Side-chain swaps in a nanobody against an eL8/eL30/eS12/Gadd45 domain protein

The target is the ribosomal protein eL8/eL30/eS12/Gadd45 domain-containing protein from Clostridiaceae bacterium.

Target sequence: MRRKIQLGIIVVVGISEKSKSYLGLARRAGKLAIGQDKTLQAIRVRESALVILSEDCGTAAERKIRGKAKTASVKVLTLGTRTELGQAIGLAPVSALAVLDRGFAAIIEKYENSNRVLVED

Starting nanobody binder, numbered sequentially along the chain: EVQLVESGGGLVQAGGSLRLSCAASGFTVSSSYTYWYRQAPGKEREWVAAIFRDGRIVYADSVKGRFTISRDNSKNTVYLQMNSLKPEDTAVYYCNVFVFYSDYDFREYWGQGTQVTVSS

Co-folded model of the target and the binder:
Amino acid sequence: MRRKIQLGIIVVVGISEKSKSYLGLARRAGKLAIGQDKTLQAIRVRESALVILSEDCGTAAERKIRGKAKTASVKVLTLGTRTELGQAIGLAPVSALAVLDRGFAAIIEKYENSNRVLVED
Amino acid sequence: EVQLVESGGGLVQAGGSLRLSCAASGFTVSSSYTYWYRQAPGKEREWVAAIFRDGRIVYADSVKGRFTISRDNSKNTVYLQMNSLKPEDTAVYYCNVFVFYSDYDFREYWGQGTQVTVSS
């Protein structure tokens, strides 16, 4: 996990080892839509509980996915690079994922929120 | 009050079998996510198997084909059947559960562990 200071706040960027493990489990359980098109489809048919974008997702794709997710009231997290996401699920680099299980999505959200620490000056 | 009690550990010869139980109270196992983990002396805790609330099952590669996770809703218990045991399976086995009170409110719980020792 990388650290970044912004306005006196340390923000943990990247993807935690715990989230990598849970994404790997989600894929093995058939609870992961993989890639931009499958992610958009999962949002459209209301199967997506959480959207994950890579830090290096292309601007046009990011805008489209965030727009569709917002319309569907699906939360979007930015976690890691395309390479890190691919490695977490045992695949080539990937810029977008949809978590298809509500409970698994909530677990990932909670651990990633706990890794984003506010540091006082 | 949520409680998880593992049982069924013990000493067994290589090639033998044991069935671990994770008996739950204070929540319904069919509406939770249950994992088995194990920790050998001096090693980090490692994931072994999972059962999702919809019944979907996943195994670690090191135990696939030898271990079977199952759930008995009438007894509110999750089981780990361990066959073809090897000395490297020696560890304390823990059940770990995520209990959901709402979509945004859940708690993680761990049992106390049960010792499995596999002799040569």
């Amino acid at each position: 996990m990388r650290r970044k200071i912004q306005l006196g706040i340390i923000v943990v960027v990247g993807i935690s080892e715990k989230s990598k493990s849970y994404l790997g489990l989600a894929r093995r359980a058939g609870k992961l839509a993989i890639g931009q098109d499958k992610t958009l489809q999962a949002i459209r048919v209301r199967e997506s509980a959480l959207v994950i974008l890579s830090e290096d997702c292309g601007t046009a794709a990011e805008r489209k996915i965030r727009g569709k997710a917002k319309t569907a009231s699906v939360k979007v997290l930015t976690l890691g690079t395309r390479t890190e996401l691919g490695q977490a699920i045992g695949l080539a680099p990937v810029s977008a994922l949809a978590v298809l299980d509500r409970g698994f999505a909530a677990i990932i959200e909670k651990y990633e929120n706990s890794n984003r620490v506010l540091v006082e000056d | 009050e949520v409680q998880l009690v593992e049982s069924g550990g013990g000493l067994v010869q290589a090639g033998g079998s044991l069935r671990l139980s994770c008996a739950a109270s204070g929540f319904t196992v069919s509406s939770s996510y249950t994992y088995w983990y194990r920790q050998a002396p001096g090693k980090e805790r490692e994931w072994v198997a999972a059962i999702f609330r919809d019944g979907r099952i996943v195994y670690a590669d090191s135990v696939k084909g030898r271990f079977t996770i199952s759930r008995d809703n009438s007894k509110n218990t999750v089981y780990l059947q361990m066959n073809s045991l090897k000395p490297e399976d020696t560890a304390v086995y823990y059940c770990n559960v995520f209990v959901f009170y709402s979509d945004y409110d859940f708690r993680e719980y761990w049992g106390q562990g049960t010792q499995v020792t596999v002799s040569s």

All structures and binding outcomes here are computed predictions, and none has been measured in an experiment.

1. Q: For binding to the target, is swapping the binder's arginine 56 to lysine an upgrade or a downgrade? A: A predicted downgrade. In CDR2, Arg56 rests against target Ala29 and hydrogen-bonds to its backbone. Lysine keeps the positive charge, but the variant cannot be placed reliably, so its contacts offer no explanation. The starting design remains the template, the best design so far, on which the next swap is made.

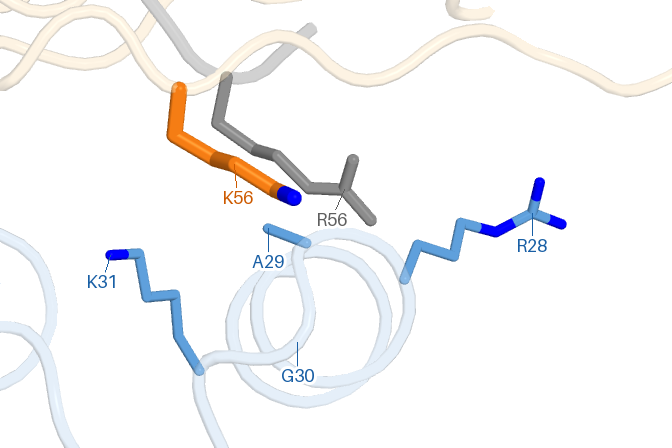
Arginine 56 to lysine near target Arg28, Ala29, Gly30 and Lys31, with the old side chain gray, the new one orange and target residues blue. Each close-up shows one of several predicted models, with close polar atoms joined by dashes; the text follows the consensus of the predictions, so the two can differ.

2. Q: Should I worry that phenylalanine 98 to arginine might wreck binding? A: Yes, binding is predicted to worsen sharply. The binder's Phe98, in CDR3, lies against Tyr22 and Ile107 on the target's helices. With arginine, no dependable binding pose emerges. A flexible, charged side chain probably suits this largely hydrophobic patch poorly, and the swap is dropped.

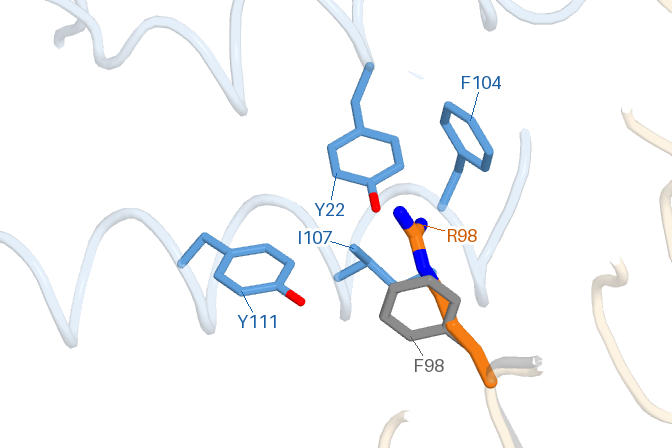
Phenylalanine 98 to arginine, laid onto the earlier design's pose, with target Tyr22, Phe104, Ile107 and Tyr111.

3. Q: Relative to the template, would phenylalanine 98 to tyrosine be expected to raise or lower binding? A: Lower it, most likely. Tyrosine preserves the ring that meets target Tyr22 and Ile107, yet the modelled complex becomes uncertain. The added hydroxyl may make the side chain too long for this spot. The template keeps Phe98.

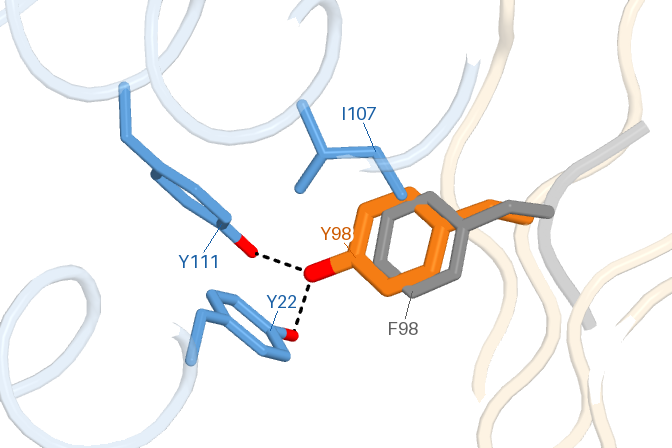
Phenylalanine 98 to tyrosine beside target Tyr22, Ile107 and Tyr111.

4. Q: Can arginine 56 to valine be regarded as beneficial for engaging the target? A: No, it is predicted to make little difference. Valine gives up the hydrogen bond to the backbone of target Ala29 but sits against both Ala29 and Lys31. This suggests that the bond and the positive charge are dispensable. The template is unchanged.

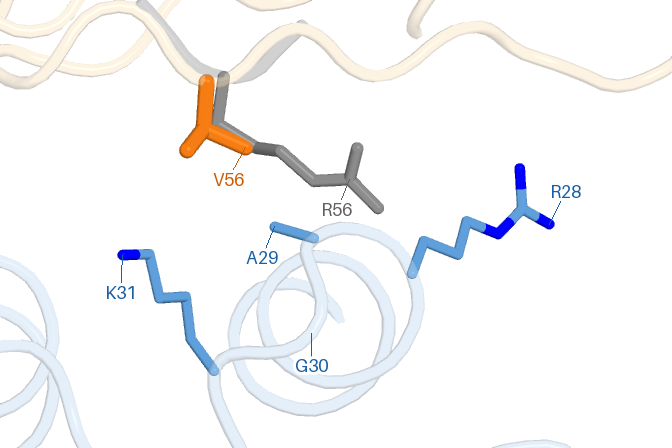
Arginine 56 to valine beside target Arg28, Ala29, Gly30 and Lys31.

5. Q: Before I put tyrosine 33 to aspartate on the order sheet, does it hurt binding? A: Yes, predicted binding suffers badly. The binder's Tyr33, in CDR1, nestles against target Asp101, Gly103 and Phe104, hydrogen-bonding to Asp101 and the Gly103 backbone. The variant has no trustworthy pose and is set aside. Losing the ring and bringing a negative charge toward Asp101 could both contribute.

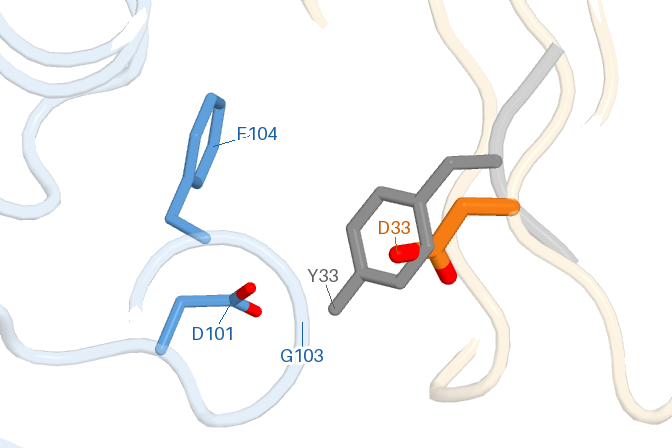
Tyrosine 33 to aspartate with target Asp101, Gly103 and Phe104.

6. Q: Is tyrosine 104 to proline in the binder an upgrade or a downgrade? A: A predicted upgrade. Tyr104, in CDR3, has no consistent contact with the target, and proline only grazes target Ala106. Elsewhere, binder Tyr33 gains a hydrogen bond to the backbone of target Phe104. Proline restricts backbone motion, so the benefit may come from steadying the loop. Pro104 joins the template.

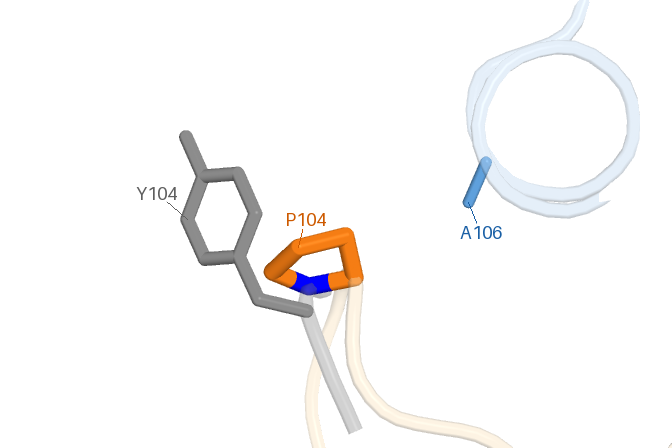
Tyrosine 104 to proline near target Ala106.

7. Q: I'm worried aspartate 54 to valine might wreck binding. Should I be? A: Yes, binding is predicted to be far weaker. The binder's Asp54, in CDR2, forms a salt bridge with target Lys31, although it also lies near the like-charged target Asp101. Valine leaves the binder's placement in doubt and is rejected. The attraction to Lys31 seems to outweigh any repulsion.

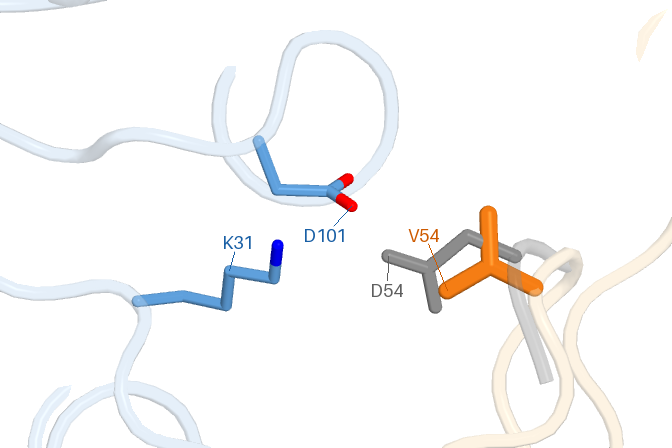
Aspartate 54 to valine with target Lys31 and Asp101.

8. Q: Compared with the template, would aspartate 103 to leucine be expected to raise or lower binding? A: Lower it, most likely. In CDR3, Asp103 makes a salt bridge with target Arg102. Leucine still leans on that arginine but cannot pair with its charge, and the bridge from binder framework Asp61 to target Arg28 also disappears. Nonpolar contact appears to be inadequate compensation, so Asp103 stays.

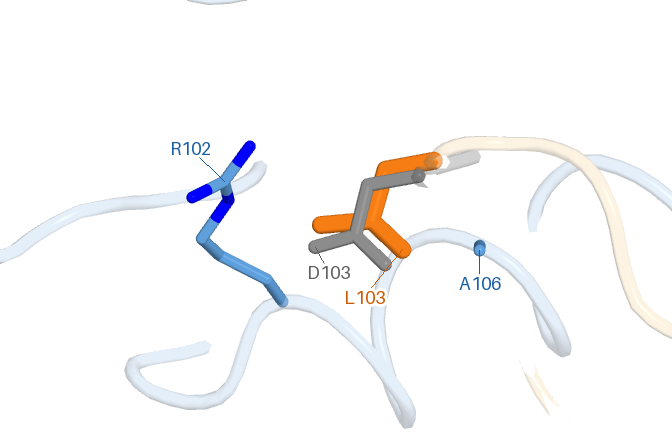
Aspartate 103 to leucine beside target Arg102 and Ala106.

9. Q: Can phenylalanine 100 to leucine be considered beneficial for engaging the target? A: No, it is predicted to be highly detrimental. The binder's Phe100, in CDR3, covers Gly103, Ala106 and Ile107 along a target helix. Glycine and alanine leave a shallow surface that a broad ring plausibly fits better than a branched chain. The leucine variant yields no reliable complex and is discarded.

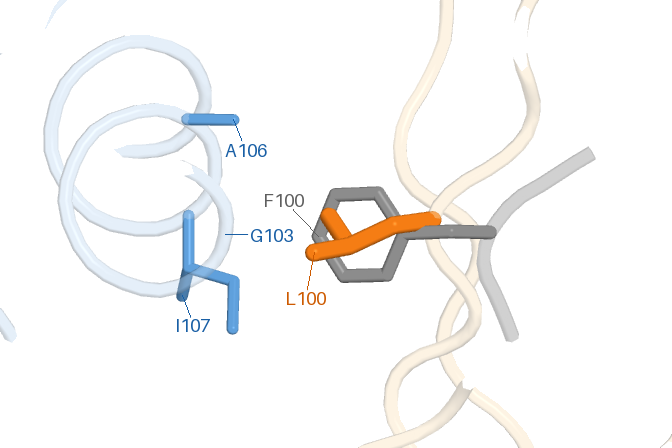
Phenylalanine 100 to leucine, overlaid on the earlier design's pose, with target Gly103, Ala106 and Ile107.

10. Q: Before I order arginine 56 to alanine, does it hurt binding? A: No, it is predicted to help. In the template, Arg56 contacts target Ala29 and Lys31 and hydrogen-bonds to the Ala29 backbone. Alanine only brushes those residues, and binder Tyr33 loses its bond to the backbone of target Phe104. These contacts do not explain the gain, though removing a bulky, charged group beside Lys31 may play a part. Ala56 joins Pro104 in the template.

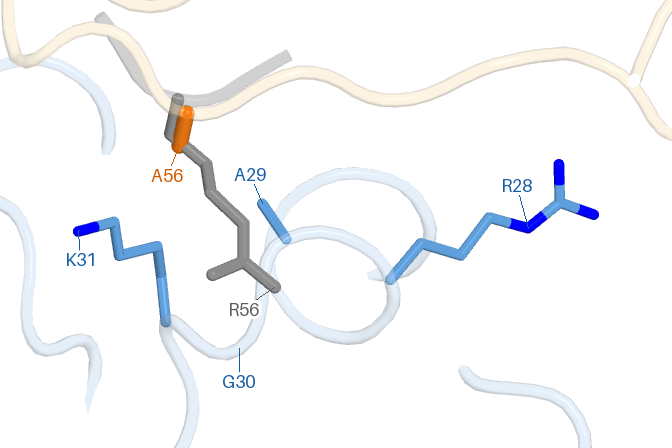
Arginine 56 to alanine near target Arg28, Ala29, Gly30 and Lys31.

11. Q: For binding, is phenylalanine 106 to isoleucine an upgrade or a downgrade? A: A downgrade, as modelled. The binder's Phe106, in CDR3, spans target Ala106, Ile107 and Lys110. Isoleucine packs only against Ala106, while its backbone hydrogen-bonds to Lys110. The salt bridge from binder Asp103 to target Arg102 is lost too. The ring's wider reach probably matters, and Phe106 is retained.

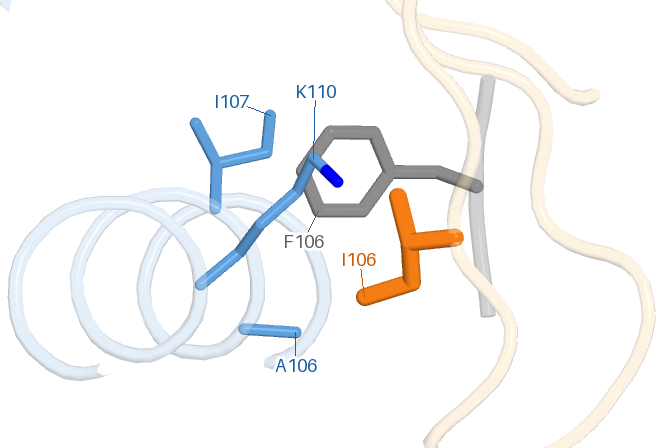
Phenylalanine 106 to isoleucine with target Ala106, Ile107 and Lys110.

12. Q: Should I be concerned that tyrosine 33 to leucine might spoil binding? A: Yes, a steep decline is predicted. Leucine still touches target Gly103 and Phe104 but cannot make tyrosine's hydrogen bonds to Asp101 and the Gly103 backbone. Binder Tyr35 also parts from target Leu25, and binder Phe100 from target Ala106. With round 5, this suggests that the site needs both ring and hydroxyl. Tyr33 stays.

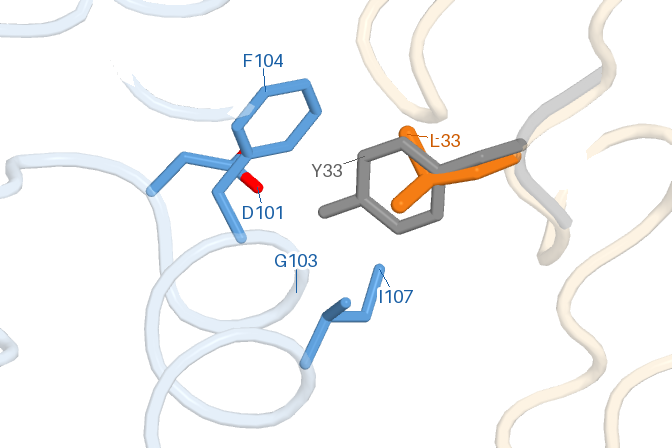
Tyrosine 33 to leucine beside target Asp101, Gly103, Phe104 and Ile107.

13. Q: Relative to the template, would aspartate 54 to asparagine be expected to raise or lower binding? A: Most likely lower it, and by a lot. Asparagine is similar in size but neutral, and the salt bridge to target Lys31 gives way to faint contact with Lys31 and Asp101. Binder Phe52 also loses touch with Lys31, although binder Trp47 gains contact with target Arg28. As in round 7, the charge appears important, and Asp54 remains.

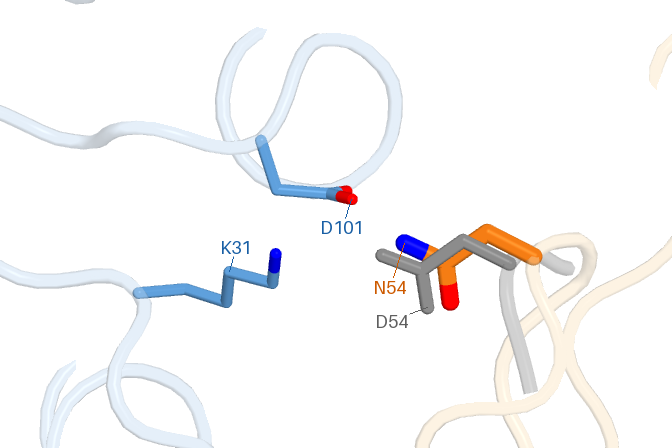
Aspartate 54 to asparagine near target Lys31 and Asp101.

14. Q: With Ala56 now in the template, can phenylalanine 100 to leucine be regarded as beneficial? A: No, it is strongly detrimental to predicted binding, as in round 9. Where the ring covers target Gly103, Ala106 and Ile107, leucine makes no lasting contact. Binder Tyr33 loses its bond to the Gly103 backbone, and binder Phe52 its contact with target Asp101. Phe100 may help seat the other loops, and it is kept.

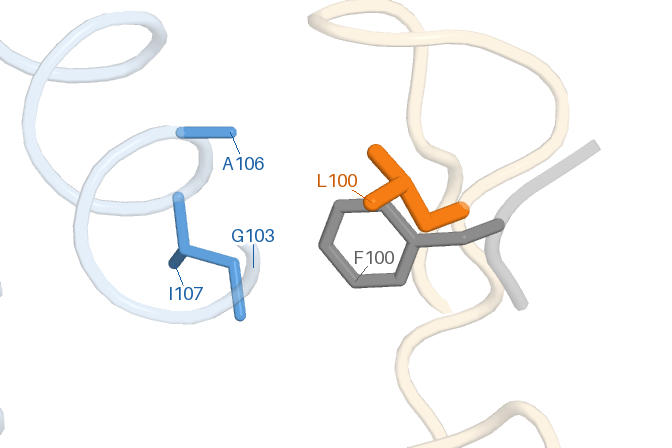
Phenylalanine 100 to leucine beside target Gly103, Ala106 and Ile107.

15. Q: Before phenylalanine 98 to histidine goes on the order sheet, does it hurt binding? A: No, it is predicted to help greatly. Binder Phe98 now rests against target Tyr22, Ile107 and Tyr111. Histidine preserves the packing with Tyr22 and Ile107 and hydrogen-bonds to Tyr111, while the binder's framework Trp47 picks up contact with target Arg28. Given rounds 2 and 3, the likely advantage is a polar atom held within a compact ring. His98 enters the template.

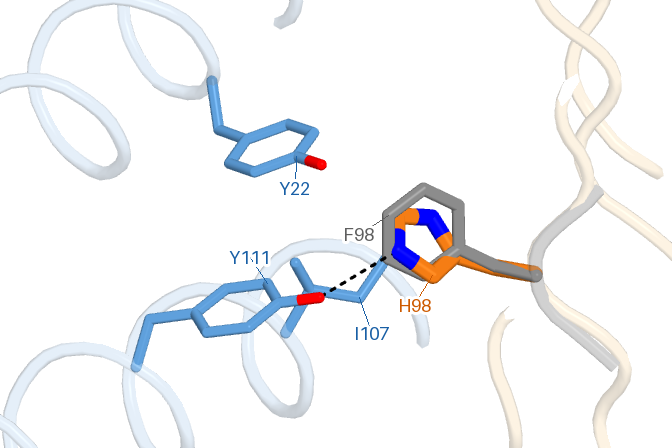
Phenylalanine 98 to histidine with target Tyr22, Ile107 and Tyr111.

16. Q: Is the phenylalanine 52 to tyrosine variant an upgrade or a downgrade for binding? A: A large predicted downgrade. The binder's Phe52, in CDR2, tucks among target Ala29, Lys31, Asp101 and Phe104. There may be no room for an extra hydroxyl, but the variant lacks a convincing pose in which to check this. The template keeps Phe52.

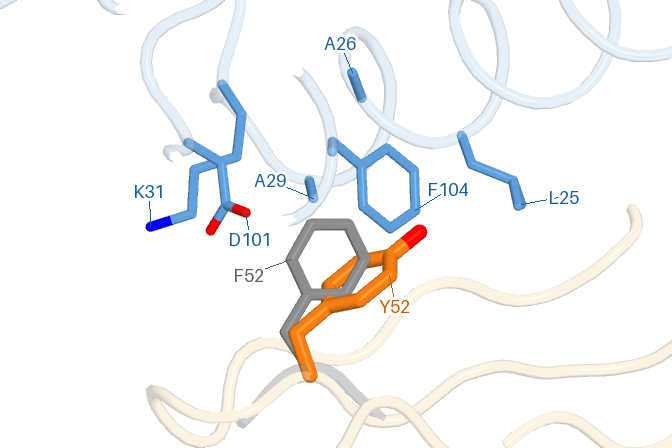
Phenylalanine 52 to tyrosine, laid onto the earlier design's pose, with target Leu25, Ala26, Ala29, Lys31, Asp101 and Phe104.

17. Q: I'm worried glutamate 108 to tryptophan might wreck binding. Should I be? A: Yes, binding is predicted to worsen greatly. The binder's Glu108, in CDR3, hydrogen-bonds to target Tyr111. With tryptophan, the complex cannot be modelled with confidence. The bulky ring lacks glutamate's acceptor oxygens and may crowd the site, and the swap is not kept.

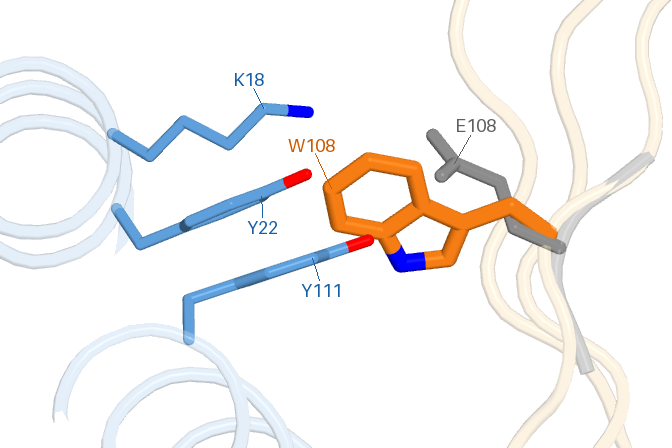
Glutamate 108 to tryptophan, overlaid on the earlier design's pose, with target Lys18, Tyr22 and Tyr111.

The best design overall comes from round 15 and combines tyrosine 104 to proline, arginine 56 to alanine and phenylalanine 98 to histidine. It is predicted to bind far better than the starting design, with a confidently modelled interface.

Final sequence: EVQLVESGGGLVQAGGSLRLSCAASGFTVSSSYTYWYRQAPGKEREWVAAIFRDGAIVYADSVKGRFTISRDNSKNTVYLQMNSLKPEDTAVYYCNVHVFYSDPDFREYWGQGTQVTVSS

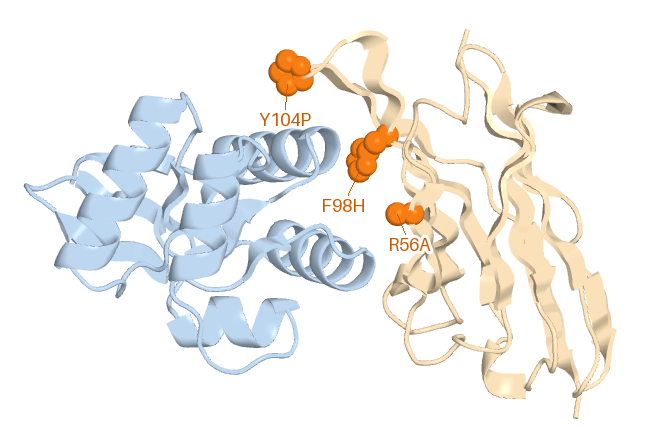
The whole final complex, with the target pale blue, the binder pale orange and the side chains that differ from the start as orange spheres.

For this target, the predictions favor a binder that lays closely fitting rings on the helices. Binder Tyr33 supplies packing and hydrogen bonds around target Asp101 and Gly103, with binder Phe52 nearby against target Ala29 and Phe104. Binder Phe100 and Phe106 cover the target helix from Gly103 to Lys110. At binder position 98, the preferred side chain is histidine, a small ring that can also hydrogen-bond to target Tyr111.

Around these rings, the predictions favor acidic binder residues: Asp54 for target Lys31, Asp103 for target Arg102 and Glu108 for target Tyr111. Where the binder hardly meets the target, they favor a small alanine at 56 and a rigid proline at 104. Binder Tyr35, Trp47, Val58, Tyr59 and Asp61 also contact the target between Tyr22 and Ala29, but no round tests alternatives to them.

The predictions argue against trading the binder's contact rings for branched aliphatic side chains, making position 33 acidic, adding a hydroxyl to phenylalanine at 52 or 98, or removing the charge at 54 or 103. They also disfavor lysine at 56, arginine at 98 and tryptophan at 108.